Biochemist: The target is an aminopeptidase P family N-terminal domain-containing protein from Enterobacteriaceae, possibly just one domain of it: MTLLASLRDWLKAQQLDAVLLSSRQNKQPHLGISTGSGYVLISRESAHILVDSRYYADVEARTQGYQLHLLDATHTLATIARQIIADEQLQTLGFEGQQVSWETAHRWQSELNAKLVSATPDVLRQIKTPEEVEKIRLACGIRRQLVLPTRANYTGRPLQCDIKSR

The starting design is a 79-residue minibinder: GSNVTKKEYEKALEEFEYYEKENEKGIKELKKIGISPDVIEYAENYLDDAEYVDDFDEEEVVNYVRGMKNFAKFIEKQL

A model of the two together, with the target as the first chain:
């Protein structure tokens, strides 16, 4: 069963028209990269990726079956999602209520033309590939032995204490 | 990376810290002039991802820094 098919079965079980994914963990299977920003919006009929210019080319090159949207100053989550909601007549929109701050969720509810419902799909966490299991095992072993509180070794950024003083 | 030269990658690494610092500074200035909340939300998303760049391949780093440069140009036009 494909990722989208499993997610759409979940939507039906939750009686939701769509779900908005914003967490790194739930976006990564759709994007193919791990991002803190950006969104994935999946309805029963469509699949949407919203990313900014830092990620757009990488996502476009590695994704298939999604409508890609470029986030910029005039094309925000709110403007893009309102159009999708209107076009597909979506009435309910799931969101990751355990990950999204109350302030952000409150703002989304005022901006979006659908009822927000806190519901987190966990279908991805129940099915892991052998490759994903091996990556998790290695990361756990490496991280426990090498106590690096930040990723400061990339690109010459300052380590630990300097990061906090920013 | 597959679609980027070694020179492009090395230049992106040199420019990363500069544009990170400039974009953080510019976002603070955007907040002072009262620009719309949607623009601020978009701008702050650029601050959240820097710690994951170590996991990116060469092409992803070059594309990331290119996006930072484009955003810096956007900030300059707003200020």
């Amino acid at each position: 069963m494909t990722l989208l098919a499993s997610l759409r079965d979940w939507l039906k079980a939750q009686q939701l028209d769509a779900v908005l994914l914003s967490s790194r963990q739930n976006k990564q299977p759709h994007l193919g990269i791990s991002t803190g920003s950006g969104y994935v919006l999946i309805s029963r009929e469509s699949a949407h990726i919203l990313v900014d210019s830092r990620y757009y080319a990488d996502v476009e090159a590695r994704t298939q079956g999604y409508q890609l949207h470029l986030l910029d100053a005039t094309h925000t989550l709110a403007t893009i999602a309102r159009q999708i909601i209107a076009d597909e007549q979506l009435q309910t929109l799931g969101f990751e209520g355990q990950q999204v701050s109350w302030e952000t969720a409150h703002r989304w509810q005022s901006e979006l033309n659908a009822k927000l419902v806190s519901a987190t799909p966990d279908v991805l966490r129940q099915i892991k590939t052998p490759e994903e299991v091996e990556k998790i095992r290695l990361a756990c072993g490496i991280r426990r032995q090498l106590v690096l509180p930040t990723r400061a070794n990339y690109t010459g950024r300052p380590l630990q204490c300097d990061i906090k003083s920013r | 990376g597959s679609n980027v030269t070694k020179k492009e990658y090395e230049k992106a690494l040199e420019e990363f810290e500069y544009y990170e610092k400039e974009n953080e500074k510019g976002i603070k200035e955007l907040k002072k002039i009262g620009i719309s909340p949607d623009v601020i939300e978009y701008a702050e998303n650029y601050l959240d991802d820097a710690e994951y760049v170590d996991d990116f391949d060469e092409e992803e780093v070059v594309n990331y820094v290119r996006g930072m440069k484009n955003f810096a140009k956007f900030i300059e036009k707003q200020l």

Where do they meet?

Structural biologist: The binder's second helix runs past target R24, S37, Y39 and the loop from D52 to Y55, while its third reaches target D58, R62 and A73. All structures and binding effects here are computed, not measured.

Biochemist: Tell me whether N45Q leaves predicted binding better or worse.

Structural biologist: Far better. In the second helix, asparagine only rests against target S37. Glutamine keeps that contact and hydrogen-bonds to target Y39, probably thanks to its longer reach, with a backbone hydrogen bond to target R54 too. The binder shifts, bringing its V39 against target A73. N45Q carries forward.

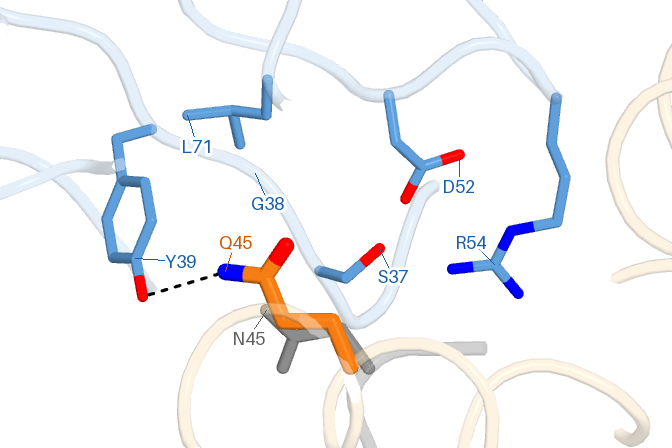
N45Q near target S37, Y39 and R54, with the old side chain gray, the new one orange and target residues blue. The close-ups each come from a single predicted structure, whose polar contacts are dashed; the discussion ignores those that don't recur across predictions.

Biochemist: Could D54N, in the same helix, boost affinity?

Structural biologist: No, predicted binding drops sharply. The aspartate has no stable contact, and asparagine only grazes target V147. The binder moves and its V39 leaves target A73. The negative charge may matter near the target's arginines, but direct contacts don't establish that.

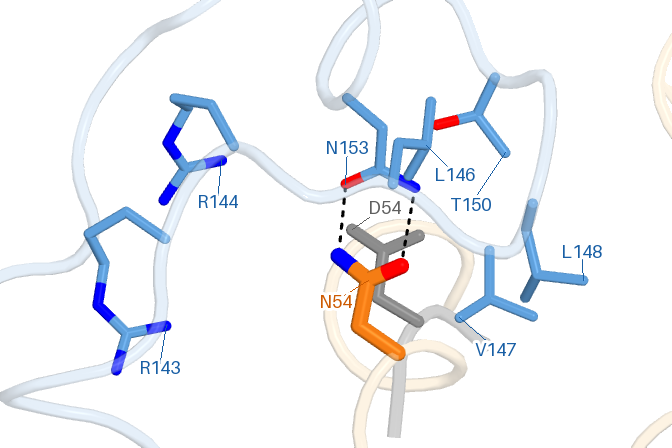
D54N with target R143, R144 and V147.

Biochemist: Does D55T improve binding, or is it a liability?

Structural biologist: It improves predicted binding. Aspartate just brushes target Y154, whereas threonine packs against target L138, which plausibly suits its methyl group. As the binder resettles, its Q45 hydrogen-bonds to target G38's backbone and its E41 to target Y39, while its D49 trades a hydrogen bond with target S37 for one with T35. N45Q with D55T becomes the best design so far.

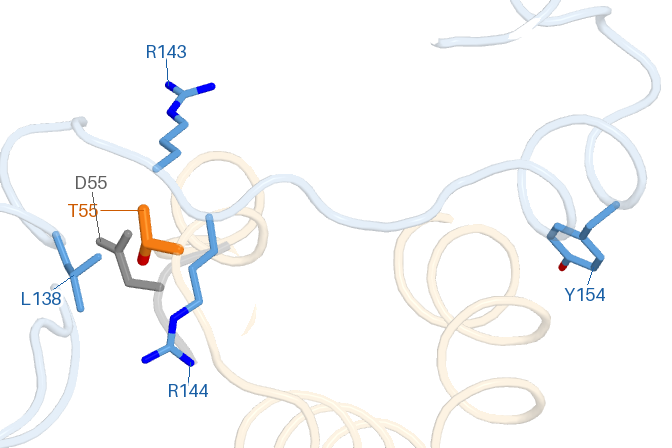
D55T with target L138 and Y154.

Biochemist: Is binding impaired by F56A, in the following loop?

Structural biologist: Yes, the model has it impaired. Phenylalanine lies against target Y55, and alanine, presumably too short, holds no lasting contact. The binder also shifts, and its D38 loses target T76.

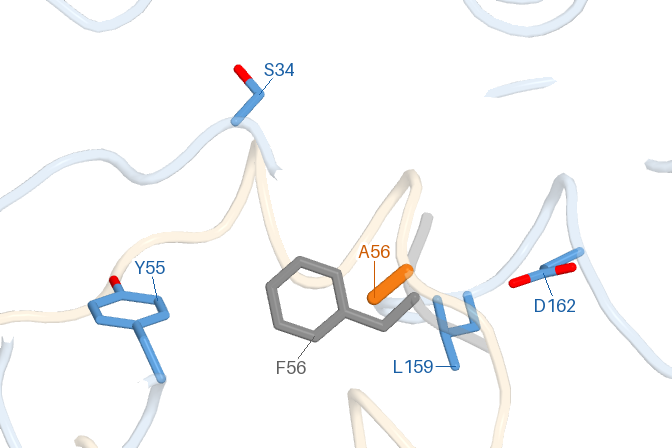
F56A with target S34 and Y55.

Biochemist: Is the E17D variant worth pursuing?

Structural biologist: Not for binding, which is predicted to be about unchanged. Neither acid makes a steady target contact from this first-helix position, and the charge is the same. E17 stays.

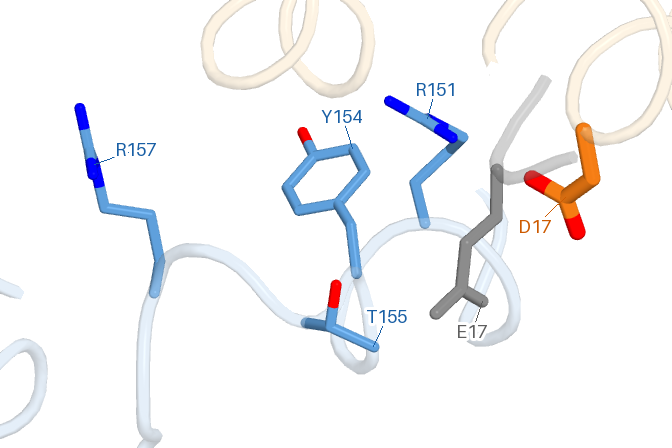
E17D with target R151, Y154 and R157.

Biochemist: Is D38H bad news for binding?

Structural biologist: Yes, very bad news in the prediction. At this end of the second helix, aspartate packs and hydrogen-bonds with target T76. The bulkier histidine only skims target E111, and the shifted binder's E41 loses its hydrogen bonds to target Y39 and W108. The small acid seems to anchor this end.

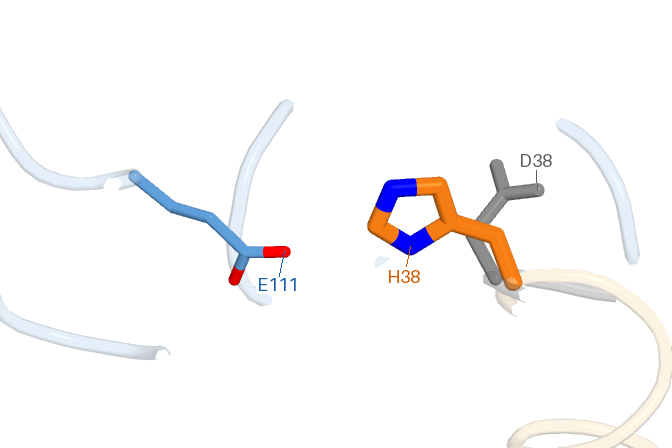
D38H near target E111, with the old binder laid onto the new pose.

Biochemist: How does G67A, in the third helix, compare with the best design so far?

Structural biologist: It is predicted to bind far worse. Glycine sits just within reach of target S53 and R54. With alanine, no reliable binding arrangement emerges, so crowding by the added methyl is only a guess.

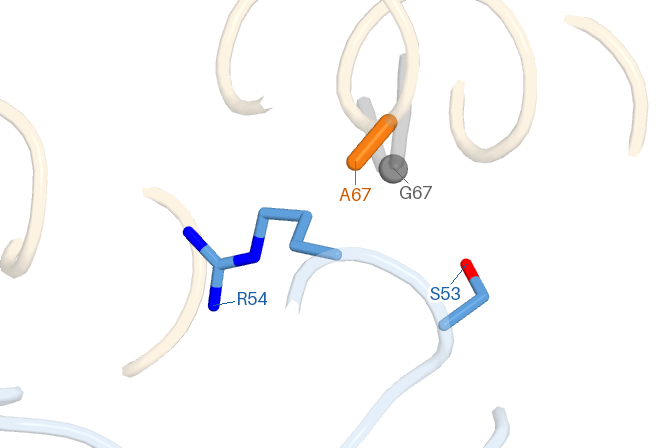
G67A with target S53 and R54.

Biochemist: Might N63F, one turn earlier, strengthen binding?

Structural biologist: No, it likely weakens it greatly. Asparagine packs and hydrogen-bonds with target D58. Phenylalanine cannot donate that bond and leans on target R54 instead. In the altered pose, binder F56 leaves target Y55 and binder D57 loses its salt bridge to target R62.

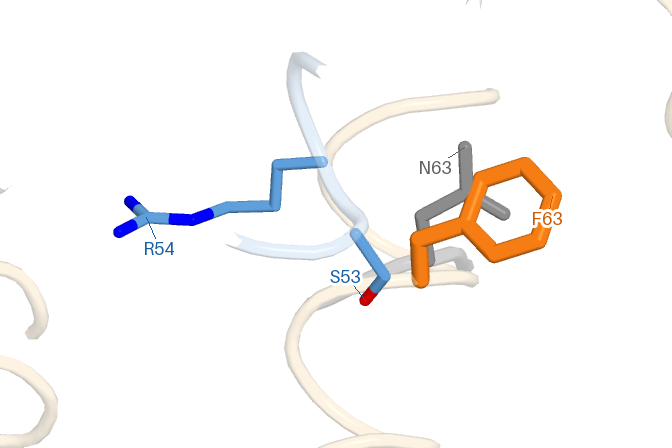
N63F near target S53 and R54, with the old binder laid onto the new pose.

Biochemist: Is Y52F, in the second helix, a help or a liability?

Structural biologist: A large predicted liability. Both rings pack against target R24, so the local contacts don't explain it. Removing the hydroxyl does come with a shift that costs binder D38 its hold on target T76, and binder Q45 its bond to target G38.

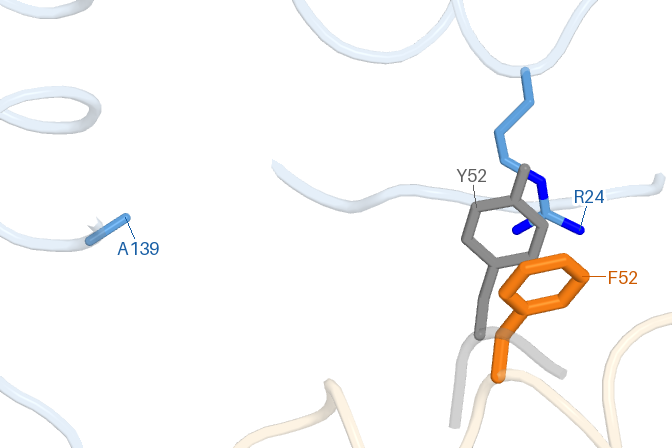
Y52F with target R24 and A139.

Biochemist: Does F74M impair binding?

Structural biologist: Yes, computed binding is weaker. Either side chain reaches from the third helix to target A73. A rigid ring may cover that small hydrophobic patch better than flexible methionine, though the contacts don't distinguish them.

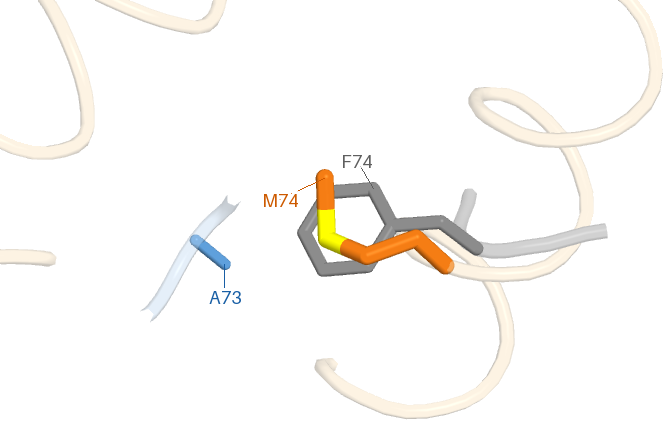
F74M with target A73.

Biochemist: Is Q45F worth pursuing?

Structural biologist: No, it is modelled to bind much worse. Phenylalanine retains the packing on target S37 and the backbone bond to target R54, but loses glutamine's hydrogen bonds to target G38 and Y39. Considering asparagine too, this position appears to need both reach and a polar tip.

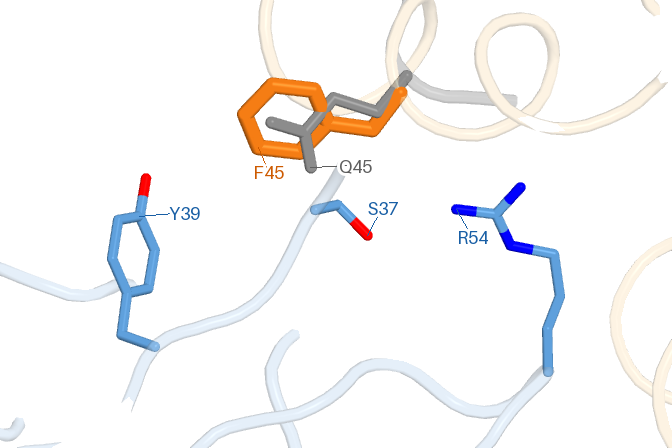
Q45F near target S37, Y39 and R54, with the old binder laid onto the new pose.

Biochemist: Would E60V be bad news?

Structural biologist: Yes, predicted binding falls. This third-helix glutamate touches target D58 and forms a salt bridge with target R62. Valine keeps only the D58 contact, and the binder shifts. The lost charge pair is a likely cause.

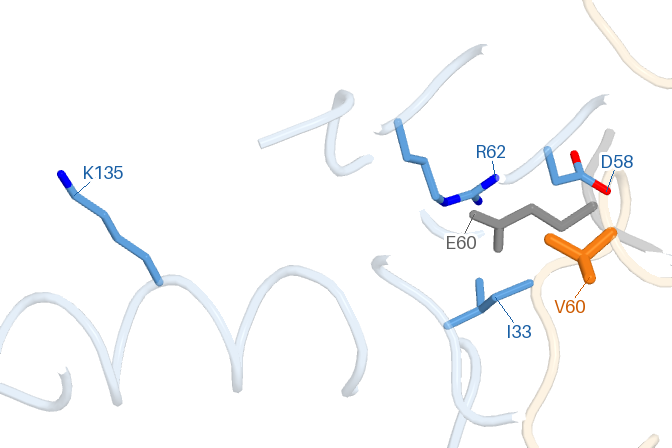
E60V with target D58 and R62.

Biochemist: Tell me whether Y46I makes binding better or worse.

Structural biologist: Far worse, by prediction. Tyrosine packs from the second helix against target D52 and R54, whereas isoleucine is left with a backbone hydrogen bond to target R54. A flat ring probably fits this loop better than a branched chain. Binder D57 and E60 also lose their salt bridges to target R62.

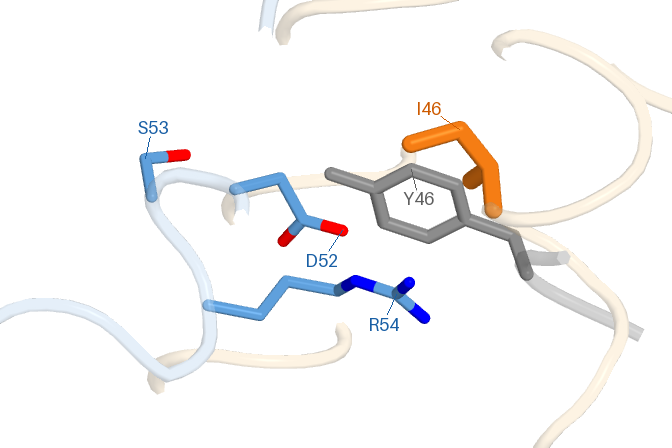
Y46I with target D52, S53 and R54.

Biochemist: Could E51K raise affinity?

Structural biologist: No, a steep drop is expected. Neither residue steadily contacts the target from this second-helix position, yet the binder moves and its Q45 loses contacts with target G38, Y39 and R54. Reversing the charge may disfavor the approach to nearby target arginines, but that is speculative.

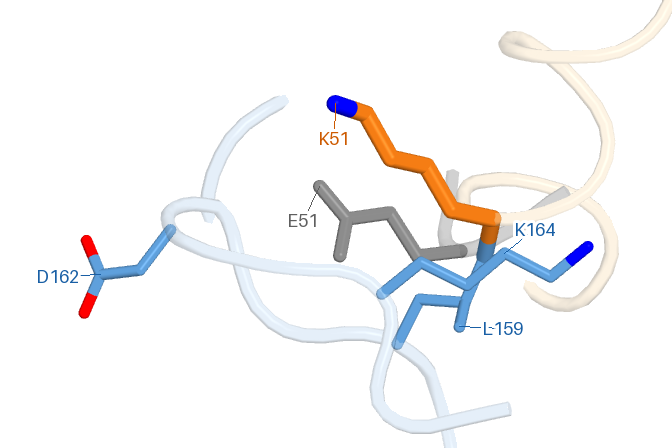
E51K with target L159, D162 and K164.

Biochemist: Does E41P help binding or hurt it?

Structural biologist: It hurts badly in the model. Glutamate hydrogen-bonds to target Y39 and W108 and forms a salt bridge with target R107, despite the like charge of target E111 nearby. Proline keeps none of this, and the binder sits differently. Lacking a backbone NH, proline may also disturb the second helix.

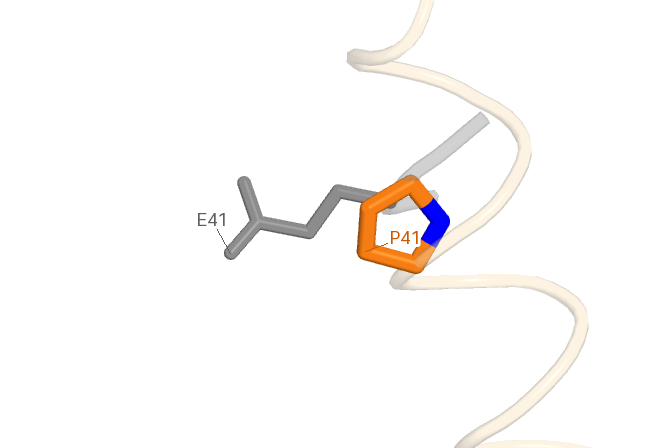
E41P, with the old binder laid onto the new pose and no target residue close enough to draw.

Biochemist: Is binding impaired by Y64S?

Structural biologist: Yes, severely, the prediction says. This third-helix tyrosine packs against target R54 and Y55 and hydrogen-bonds to R54. Serine retains only the R54 packing, so a hydroxyl without the ring seems insufficient. Binder Q45 also loses contacts as the pose moves.

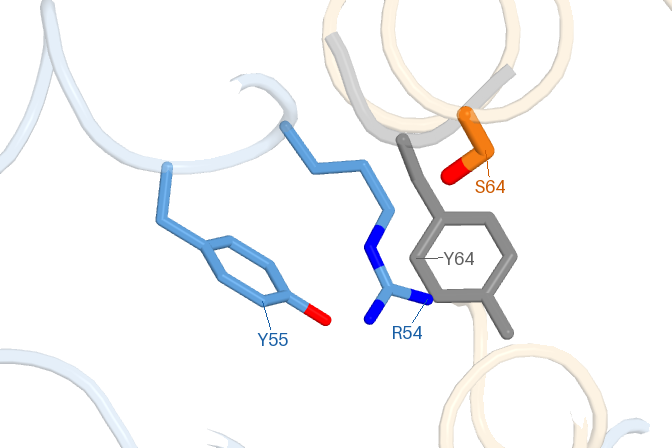
Y64S with target R54 and Y55.

Biochemist: Is the D54Y variant worth pursuing?

Structural biologist: No, it is predicted to bind worse. In the best design so far, aspartate lightly touches target R143; tyrosine packs against target Y154 instead. Asparagine and tyrosine both remove the charge and both do worse, suggesting that the acid matters more than added packing.

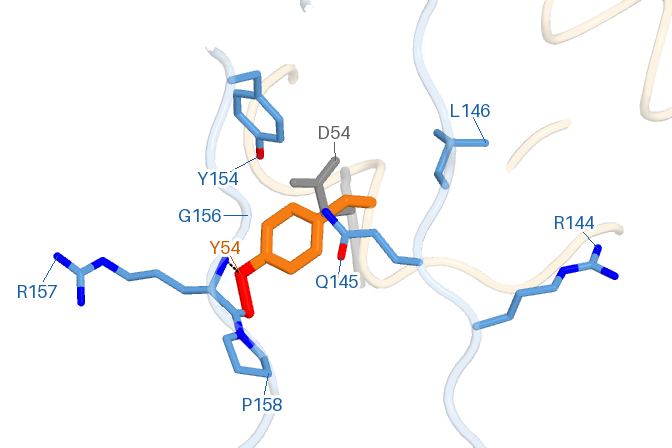
D54Y with target R144, L146 and Y154.

Biochemist: Which design is best overall?

Structural biologist: The one carrying N45Q and D55T, which has a confidently modelled interface and is predicted to bind far better than the start: GSNVTKKEYEKALEEFEYYEKENEKGIKELKKIGISPDVIEYAEQYLDDAEYVDTFDEEEVVNYVRGMKNFAKFIEKQL

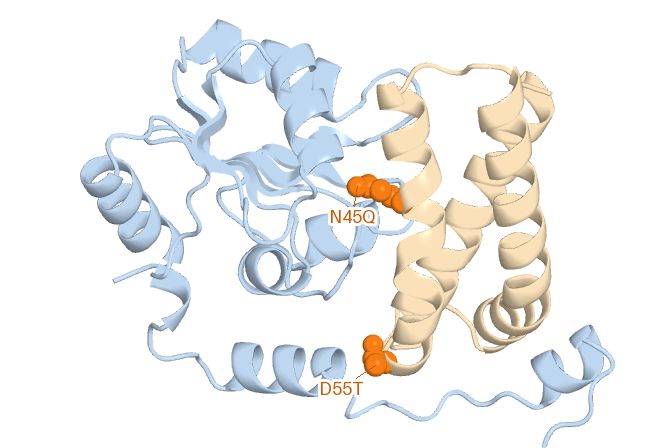
The final complex, with the target pale blue, the binder pale orange and the substituted side chains as orange spheres.

Biochemist: So what does this target want from a binder?

Structural biologist: The predictions favor a second helix with well-placed polar groups: glutamine at binder position 45 for target G38 and Y39, aspartate at 38 for target T76, and glutamate at 41 for target R107 and W108. A small, uncharged threonine at 55 suits target L138, and asparagine at 63 and glutamate at 60 suit target D58 and R62.

They also favor aromatic rings at binder positions 46, 56 and 64 around the target's D52 to Y55 loop, tyrosine at 52 against target R24, and phenylalanine at 74 against target A73. They argue against shrinking those side chains, replacing the polar anchors with hydrophobic groups or proline, enlarging binder G67, or removing the negative charge at binder positions 51 and 54, even though those make little direct contact.